# Nanobody edits against an anti-sigma factor antagonist

The target was an anti-sigma factor antagonist from Actinomycetota.

Target sequence: MGDGQGPAVLELEGEYDLDTVPEIDRFLRRTLGPLYHQDHLVIDLAGTTFVDSSFIAFLVRLASTLRARKRELLLVRPRGQVRKVFGIVGLANVVPVFETVEAARDSLTGGAVPVIPPAFAPAM

Starting nanobody, numbered sequentially like the target: EVQLVESGGGLVQTGDSLRLSCAASGSTFSIYLMAWFRQAPGKQRELVARVSFSGNAEYADFAKVRFTISRDTAKQTVYLQMSSLRPEDTAVYYCAVRSQGRDYWGQGTQVTVSS

Folding the sequences together gives this model.
Amino acid sequence: MGDGQGPAVLELEGEYDLDTVPEIDRFLRRTLGPLYHQDHLVIDLAGTTFVDSSFIAFLVRLASTLRARKRELLLVRPRGQVRKVFGIVGLANVVPVFETVEAARDSLTGGAVPVIPPAFAPAM
Amino acid sequence: EVQLVESGGGLVQTGDSLRLSCAASGSTFSIYLMAWFRQAPGKQRELVARVSFSGNAEYADFAKVRFTISRDTAKQTVYLQMSSLRPEDTAVYYCAVRSQGRDYWGQGTQVTVSS
């Protein structure tokens, strides 16, 4: 089967609300196929300028769908209004939210365990 | 800036159980991995267990049978259930998290197991 490619990355541009959220699911089905929820998915929000509660609800539903198949929805690079909304609703406690794509990718590979910094080394 | 608050350490007898807790706060982004480490006197700090955002756990060999790590992701809290404690489990236990490429450590909680 595949050659070990990373998860699909969906870049969202512009505004997402009740009227436009349904287009995301249709786009995903067309682009990644009807089984798109059977693999990890990264949504890049750097170009997303506005979201509302319907978008938040969509993300939570999508995350739950992926998690039922032991896959993760990873959100990266929320900016401006989007970042504020995510903070207000506490989305980072429900869906993995990262500042960078690198941090999201690191999380899927098991991530390095925390490194013991020299400042915490025992005095000898 | 992530802040970690540990609790649950203490003096117990061989064979006892003990549950450690660590609550994380101050992160605006997700904490994907939460972990427990321990350091016995004169030894290097070592991983005990770690758990992912979705609950997948990994254990050091010495911990696989007697210890259980879990988390409540909504509360940003990680737990270590320790059973059948032995004197060699005596150590300072540290909560640790990785957030956005940075590692954060608690101050540690002492666990002492008397014979």

All structures and binding changes described here were computed predictions, not experimental observations.

## Round 1: Arg50Lys

The nanobody's Arg50, in CDR2, hydrogen-bonded to the backbone of target Gly110 and Gly111 and lay against Val113. Relative to the starting design, Arg50Lys was predicted to favor complex formation, and it was kept. Lysine preserved those contacts and added a bond to the target's Ala112 backbone, so its compact charged tip may have suited this loop better. Nanobody Tyr32 also gained a hydrogen bond to target Asp106.

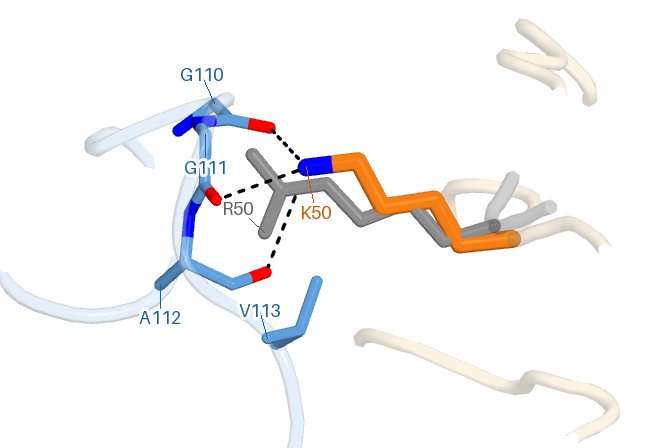
Arg50Lys beside target Gly110 to Val113, with the old side chain gray, the new one orange and target residues blue. In every panel, a dashed line is a polar contact in that particular model; the discussion ignores those that don't recur across predictions.

## Round 2: Ser30Asn and Gln100Arg

Ser30, in CDR1, hydrogen-bonded to the backbone of target Ala92 and Val97, while Gln100, in CDR3, met target Phe98 and Glu99. The predicted effect of Ser30Asn with Gln100Arg was severely detrimental. No reliable complex emerged, and neither edit could be blamed individually.

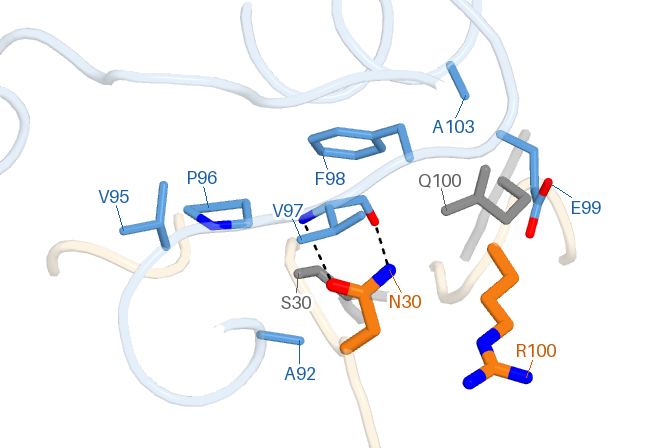
Ser30Asn and Gln100Arg near target Ala92 and Val95 to Glu99.

## Round 3: Lys50Arg and Phe53Tyr

Lys50 held the target's Gly110 to Val113 loop, and its CDR2 neighbor Phe53 rested on target Asn93 to Pro96. With Lys50Arg and Phe53Tyr, the target was expected to be held far more weakly. The nanobody could not be placed with confidence. Since the starting design had docked with Arg50, suspicion fell on the added hydroxyl, though tyrosine was never tried alone.

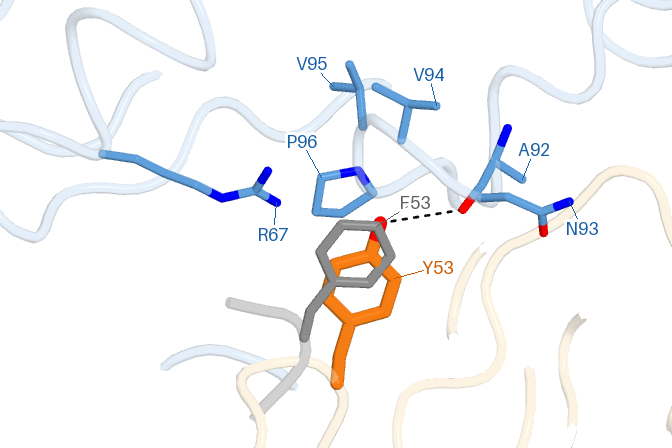
Phe53Tyr beside target Asn93 to Pro96.

## Round 4: Phe29Leu

Phe29, in CDR1, nestled among target Pro78, Arg83, Val97, Phe98 and Glu99. Phe29Leu came out behind the best design so far in the prediction. Leucine reached only Glu99, suggesting that this site needed a broad ring to span it.

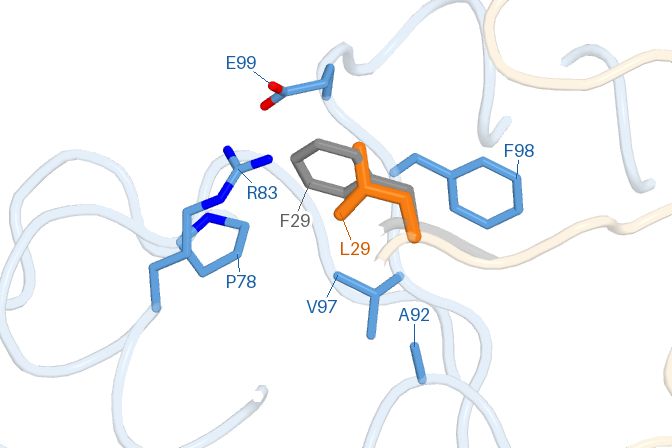
Phe29Leu among target Pro78, Arg83 and Val97 to Glu99.

## Round 5: Gly101Val

Gly101, in CDR3, just grazed target Ala103 and Asp106. For Gly101Val, expected binding was much weaker than for the best design so far. There was no dependable structure to inspect, but a branched side chain may have crowded the target or prevented a turn that glycine allowed.

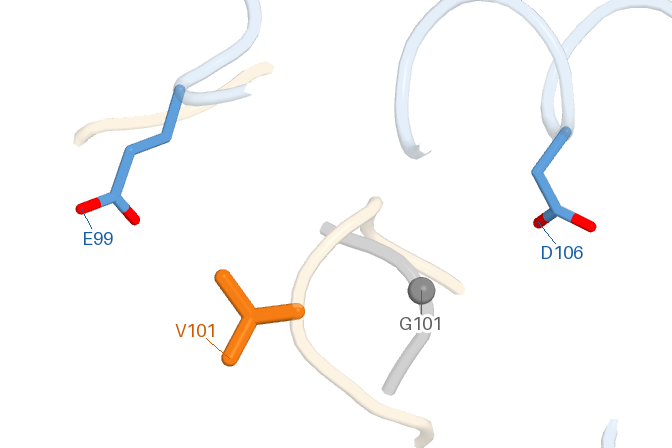
Gly101Val laid onto the earlier design's pose, near target Glu99 and Asp106.

## Round 6: Asp103Phe

Asp103, in CDR3, touched target Pro114 and hydrogen-bonded to the Val115 backbone. In the model, Asp103Phe seemed to disfavor complex formation. The ring lay along target Ala112 to Pro114 but could not make that bond, and nanobody Leu33, Lys50 and Ala96 lost contacts with the same stretch. The added bulk apparently cost more than it brought.

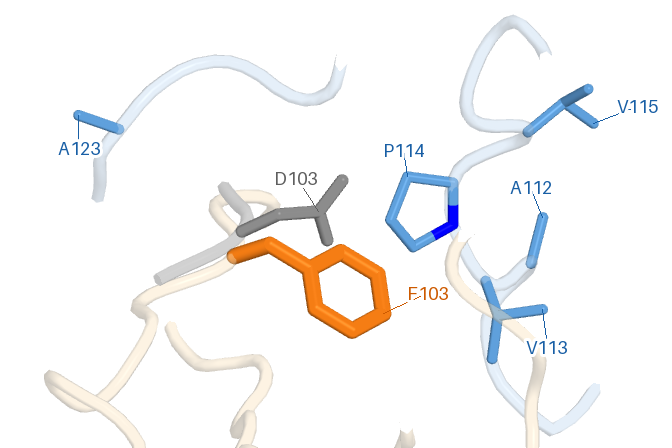
Asp103Phe beside target Ala112 to Val115.

## Round 7: Ser30Arg

Besides its side-chain bonds, Ser30 touched target Pro96 and paired backbone to backbone with Val97. The computed effect of Ser30Arg on binding was strongly unfavorable. No credible arrangement was found, probably because arginine was too long for a position pressed against the target's main chain.

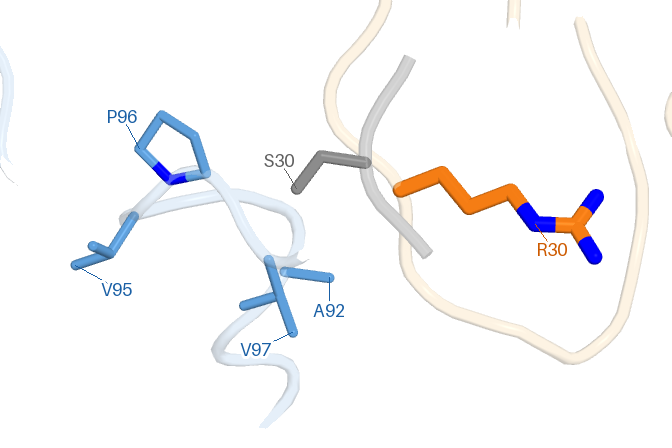
Ser30Arg laid onto the earlier design's pose, near target Ala92 and Val95 to Val97.

## Round 8: Tyr32Gln

Tyr32, in CDR1, leaned on target Phe98 and Ser107 and hydrogen-bonded to Asp106. With Tyr32Gln, the predicted hold on the target was weaker. The binding mode became uncertain, and I inferred that a flexible polar group was a poor substitute for the ring against target Phe98.

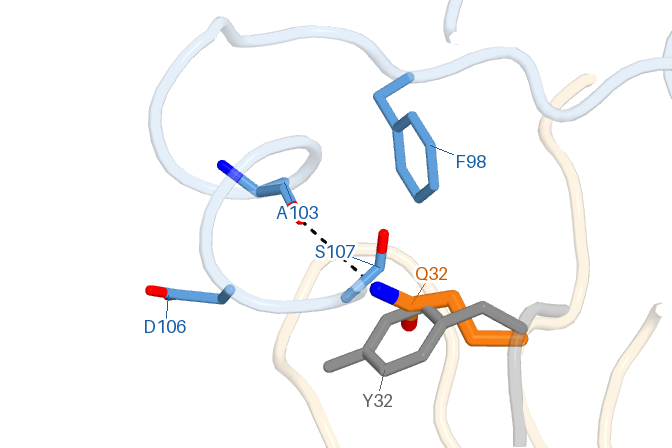
Tyr32Gln near target Phe98, Asp106 and Ser107.

## Round 9: Phe53Val

Phe53 covered the target's Asn93, Val94, Val95 and Pro96. Phe53Val was predicted to fall far behind the best design so far. It gave no trustworthy complex; although hydrophobic, valine was probably too short to cover this largely nonpolar stretch.

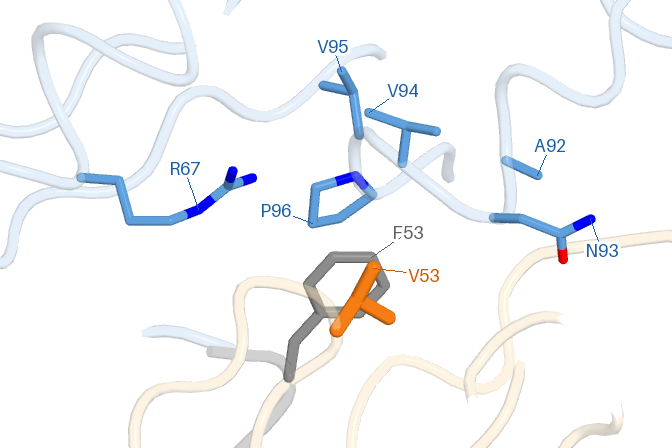
Phe53Val beside target Asn93 to Pro96.

## Round 10: Ser30Tyr and Phe53Met

Ser30 and Phe53 both bore on the target segment from Ala92 to Val97. For Ser30Tyr with Phe53Met, expected binding was far weaker. The docking was unresolved, and crowding at position 30, loss of the ring at 53, or both could have been responsible.

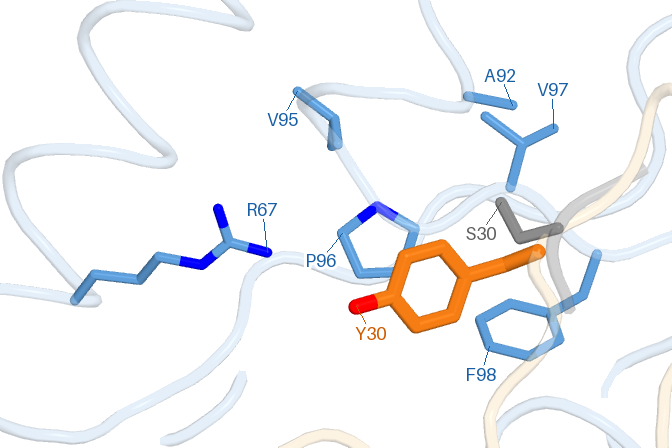
Ser30Tyr near target Ala92 and Val95 to Phe98.

## Round 11: Tyr32Leu

Tyr32 offered its ring to target Phe98 and a hydrogen bond to Asp106. Relative to the best design so far, Tyr32Leu strongly disfavored the modelled complex. No placement was convincing. Together with the glutamine result, this suggested that neither polarity nor greasiness alone could replace tyrosine.

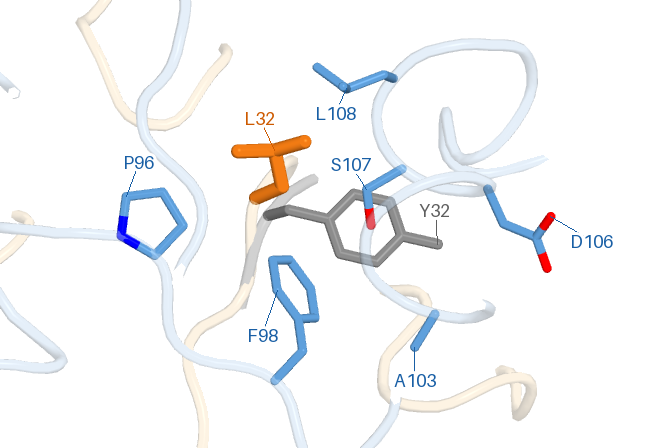
Tyr32Leu near target Phe98, Asp106 and Ser107.

## Round 12: Ser54Ile

Ser54, in CDR2, hydrogen-bonded to Glu72 on a target strand. The predicted effect of Ser54Ile was very damaging. The interface could not be modelled reliably, but isoleucine would have removed the hydroxyl and put nonpolar bulk beside a charged group.

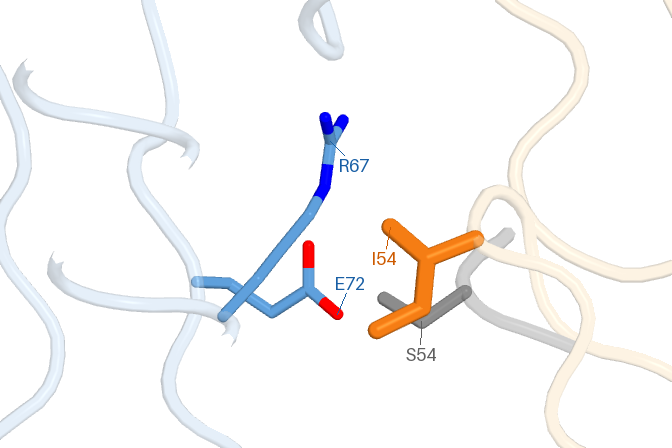
Ser54Ile near target Arg67 and Glu72.

## Round 13: Ser54Gly

Ser54 still had target Glu72 as its partner. With Ser54Gly, the target was expected to be held more weakly, though the drop was smaller than with isoleucine. Glycine only brushed Glu72, and the bond from nanobody Tyr32 to target Asp106 also disappeared. The hydroxyl thus seemed useful in itself, with bulk a further penalty.

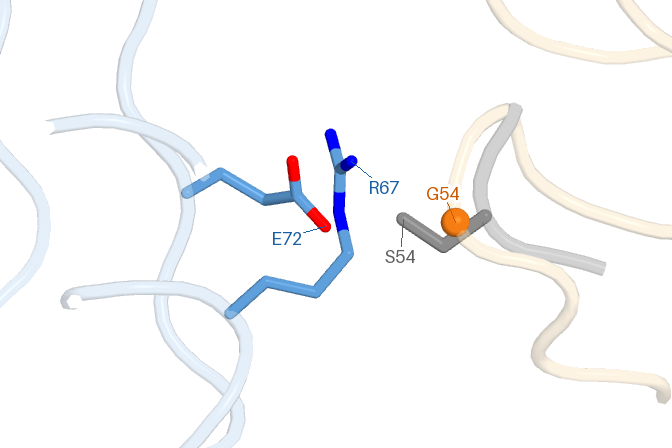
Ser54Gly near target Arg67 and Glu72.

## Round 14: Phe29Trp and Leu33His

Phe29 occupied the site around target Pro78, Arg83 and Phe98, while Leu33, also in CDR1, touched target Val113 and Pro114. Phe29Trp with Leu33His came out ahead of the best design so far in the prediction, and both were kept.

Tryptophan retained all of phenylalanine's partners, and histidine met target Ala112 and Val113. Nanobody Tyr32 exchanged its Asp106 bond for contact with target Glu72 and Pro96, and Asp103 lost its bond to target Val115. The larger ring may have filled its site better, but neither edit was isolated.

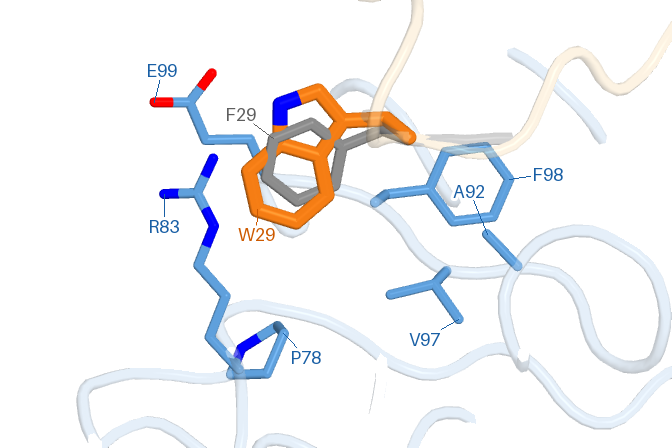
Phe29Trp among target Pro78, Arg83 and Val97 to Glu99.

## Round 15: Arg98Tyr and Gln100Glu

Arg98, in CDR3, hydrogen-bonded to the target's Gly111 backbone and ran along Ala112 to Pro114, while Gln100 bonded to the backbone of target Glu99. For Arg98Tyr with Gln100Glu, expected binding was much weaker. No well-defined complex remained to show which edit was responsible.

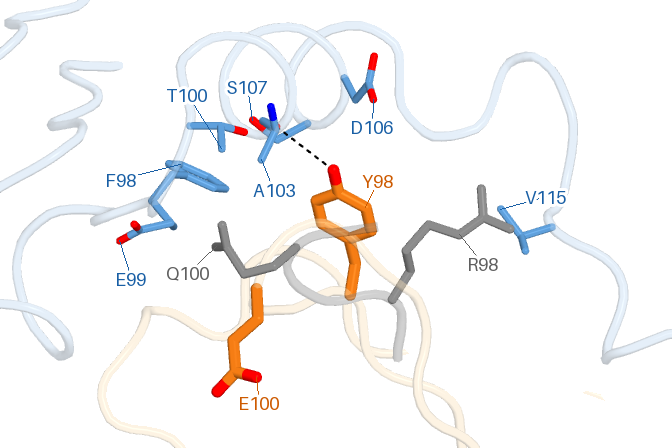
Arg98Tyr and Gln100Glu near target Phe98 to Thr100, Asp106 and Val115.

## Round 16: Gln100Glu

Gln100's contact was still its bond to the target's Glu99 backbone. On its own, Gln100Glu was predicted to favor complex formation, and it was carried forward. Glutamate kept that bond, touched target Phe98 and Glu99, and bonded to both the backbone and side chain of target Thr100. These gains apparently outweighed the like charge of nearby Glu99. The result also implicated Arg98Tyr in the previous round's loss.

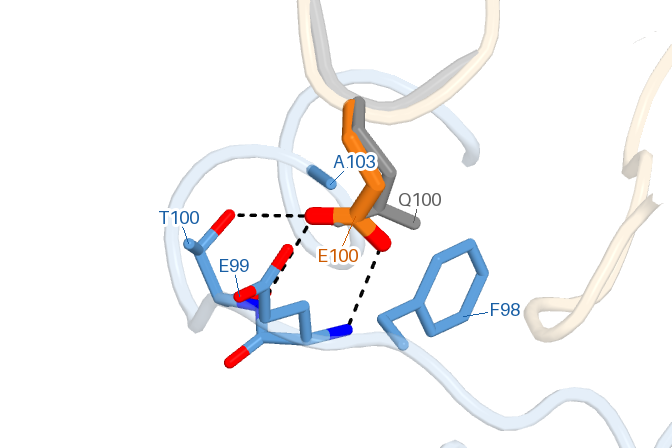
Gln100Glu beside target Phe98, Glu99 and Thr100.

## Round 17: Tyr32Leu and Asp103Glu

Tyr32 now lay against target Glu72, Pro96, Phe98 and Ser107, and Asp103 against target Pro114. The computed effect of Tyr32Leu with Asp103Glu was heavily detrimental. The complex was too uncertain to interpret. Leucine had already fared badly alone, so little could be concluded about glutamate.

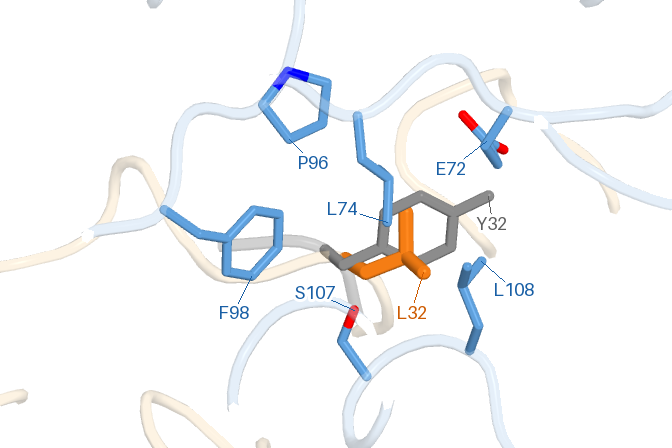
Tyr32Leu near target Glu72, Pro96, Phe98 and Ser107.

## The final design

The best design overall came from round 16 and carried Phe29Trp, Leu33His, Arg50Lys and Gln100Glu. It was predicted to bind far better than the start, with moderate confidence in the modelled interface.

Final sequence: EVQLVESGGGLVQTGDSLRLSCAASGSTWSIYHMAWFRQAPGKQRELVAKVSFSGNAEYADFAKVRFTISRDTAKQTVYLQMSSLRPEDTAVYYCAVRSEGRDYWGQGTQVTVSS

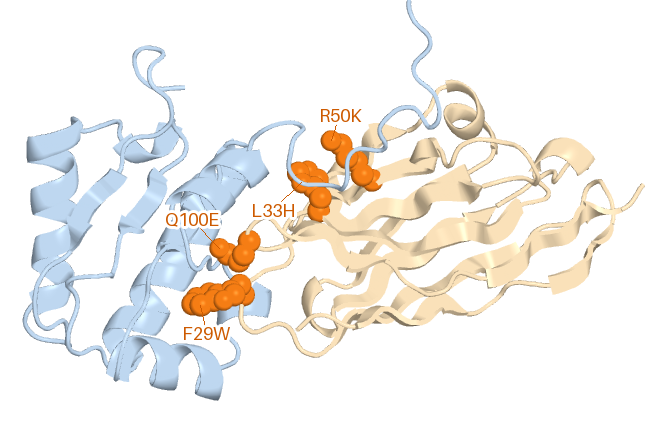
The final complex, with the target pale blue, the nanobody pale orange and the changed side chains as orange spheres.

## What this target wants from a binder

Around target Ala92 to Thr100, the predictions favored aromatic rings on the nanobody: phenylalanine or tryptophan at 29, tyrosine at 32 and phenylalanine at 53. They also favored small hydrogen-bonding serines at 30, against the target's backbone, and at 54, facing target Glu72. Glutamate was preferred at 100, where it reached target Thr100.

Along the target's Gly110 to Ile116 loop, they favored lysine at nanobody position 50, arginine at 98 and aspartate over phenylalanine at 103, with framework Trp105 resting on target Pro114 and Ile116. Histidine at 33 was supported only alongside Trp29.

The changes to avoid, by these predictions, were replacing the rings at 29, 32 or 53 with nonaromatic side chains, removing the hydroxyl at 54, and adding bulk at Ser30, Ser54 or Gly101.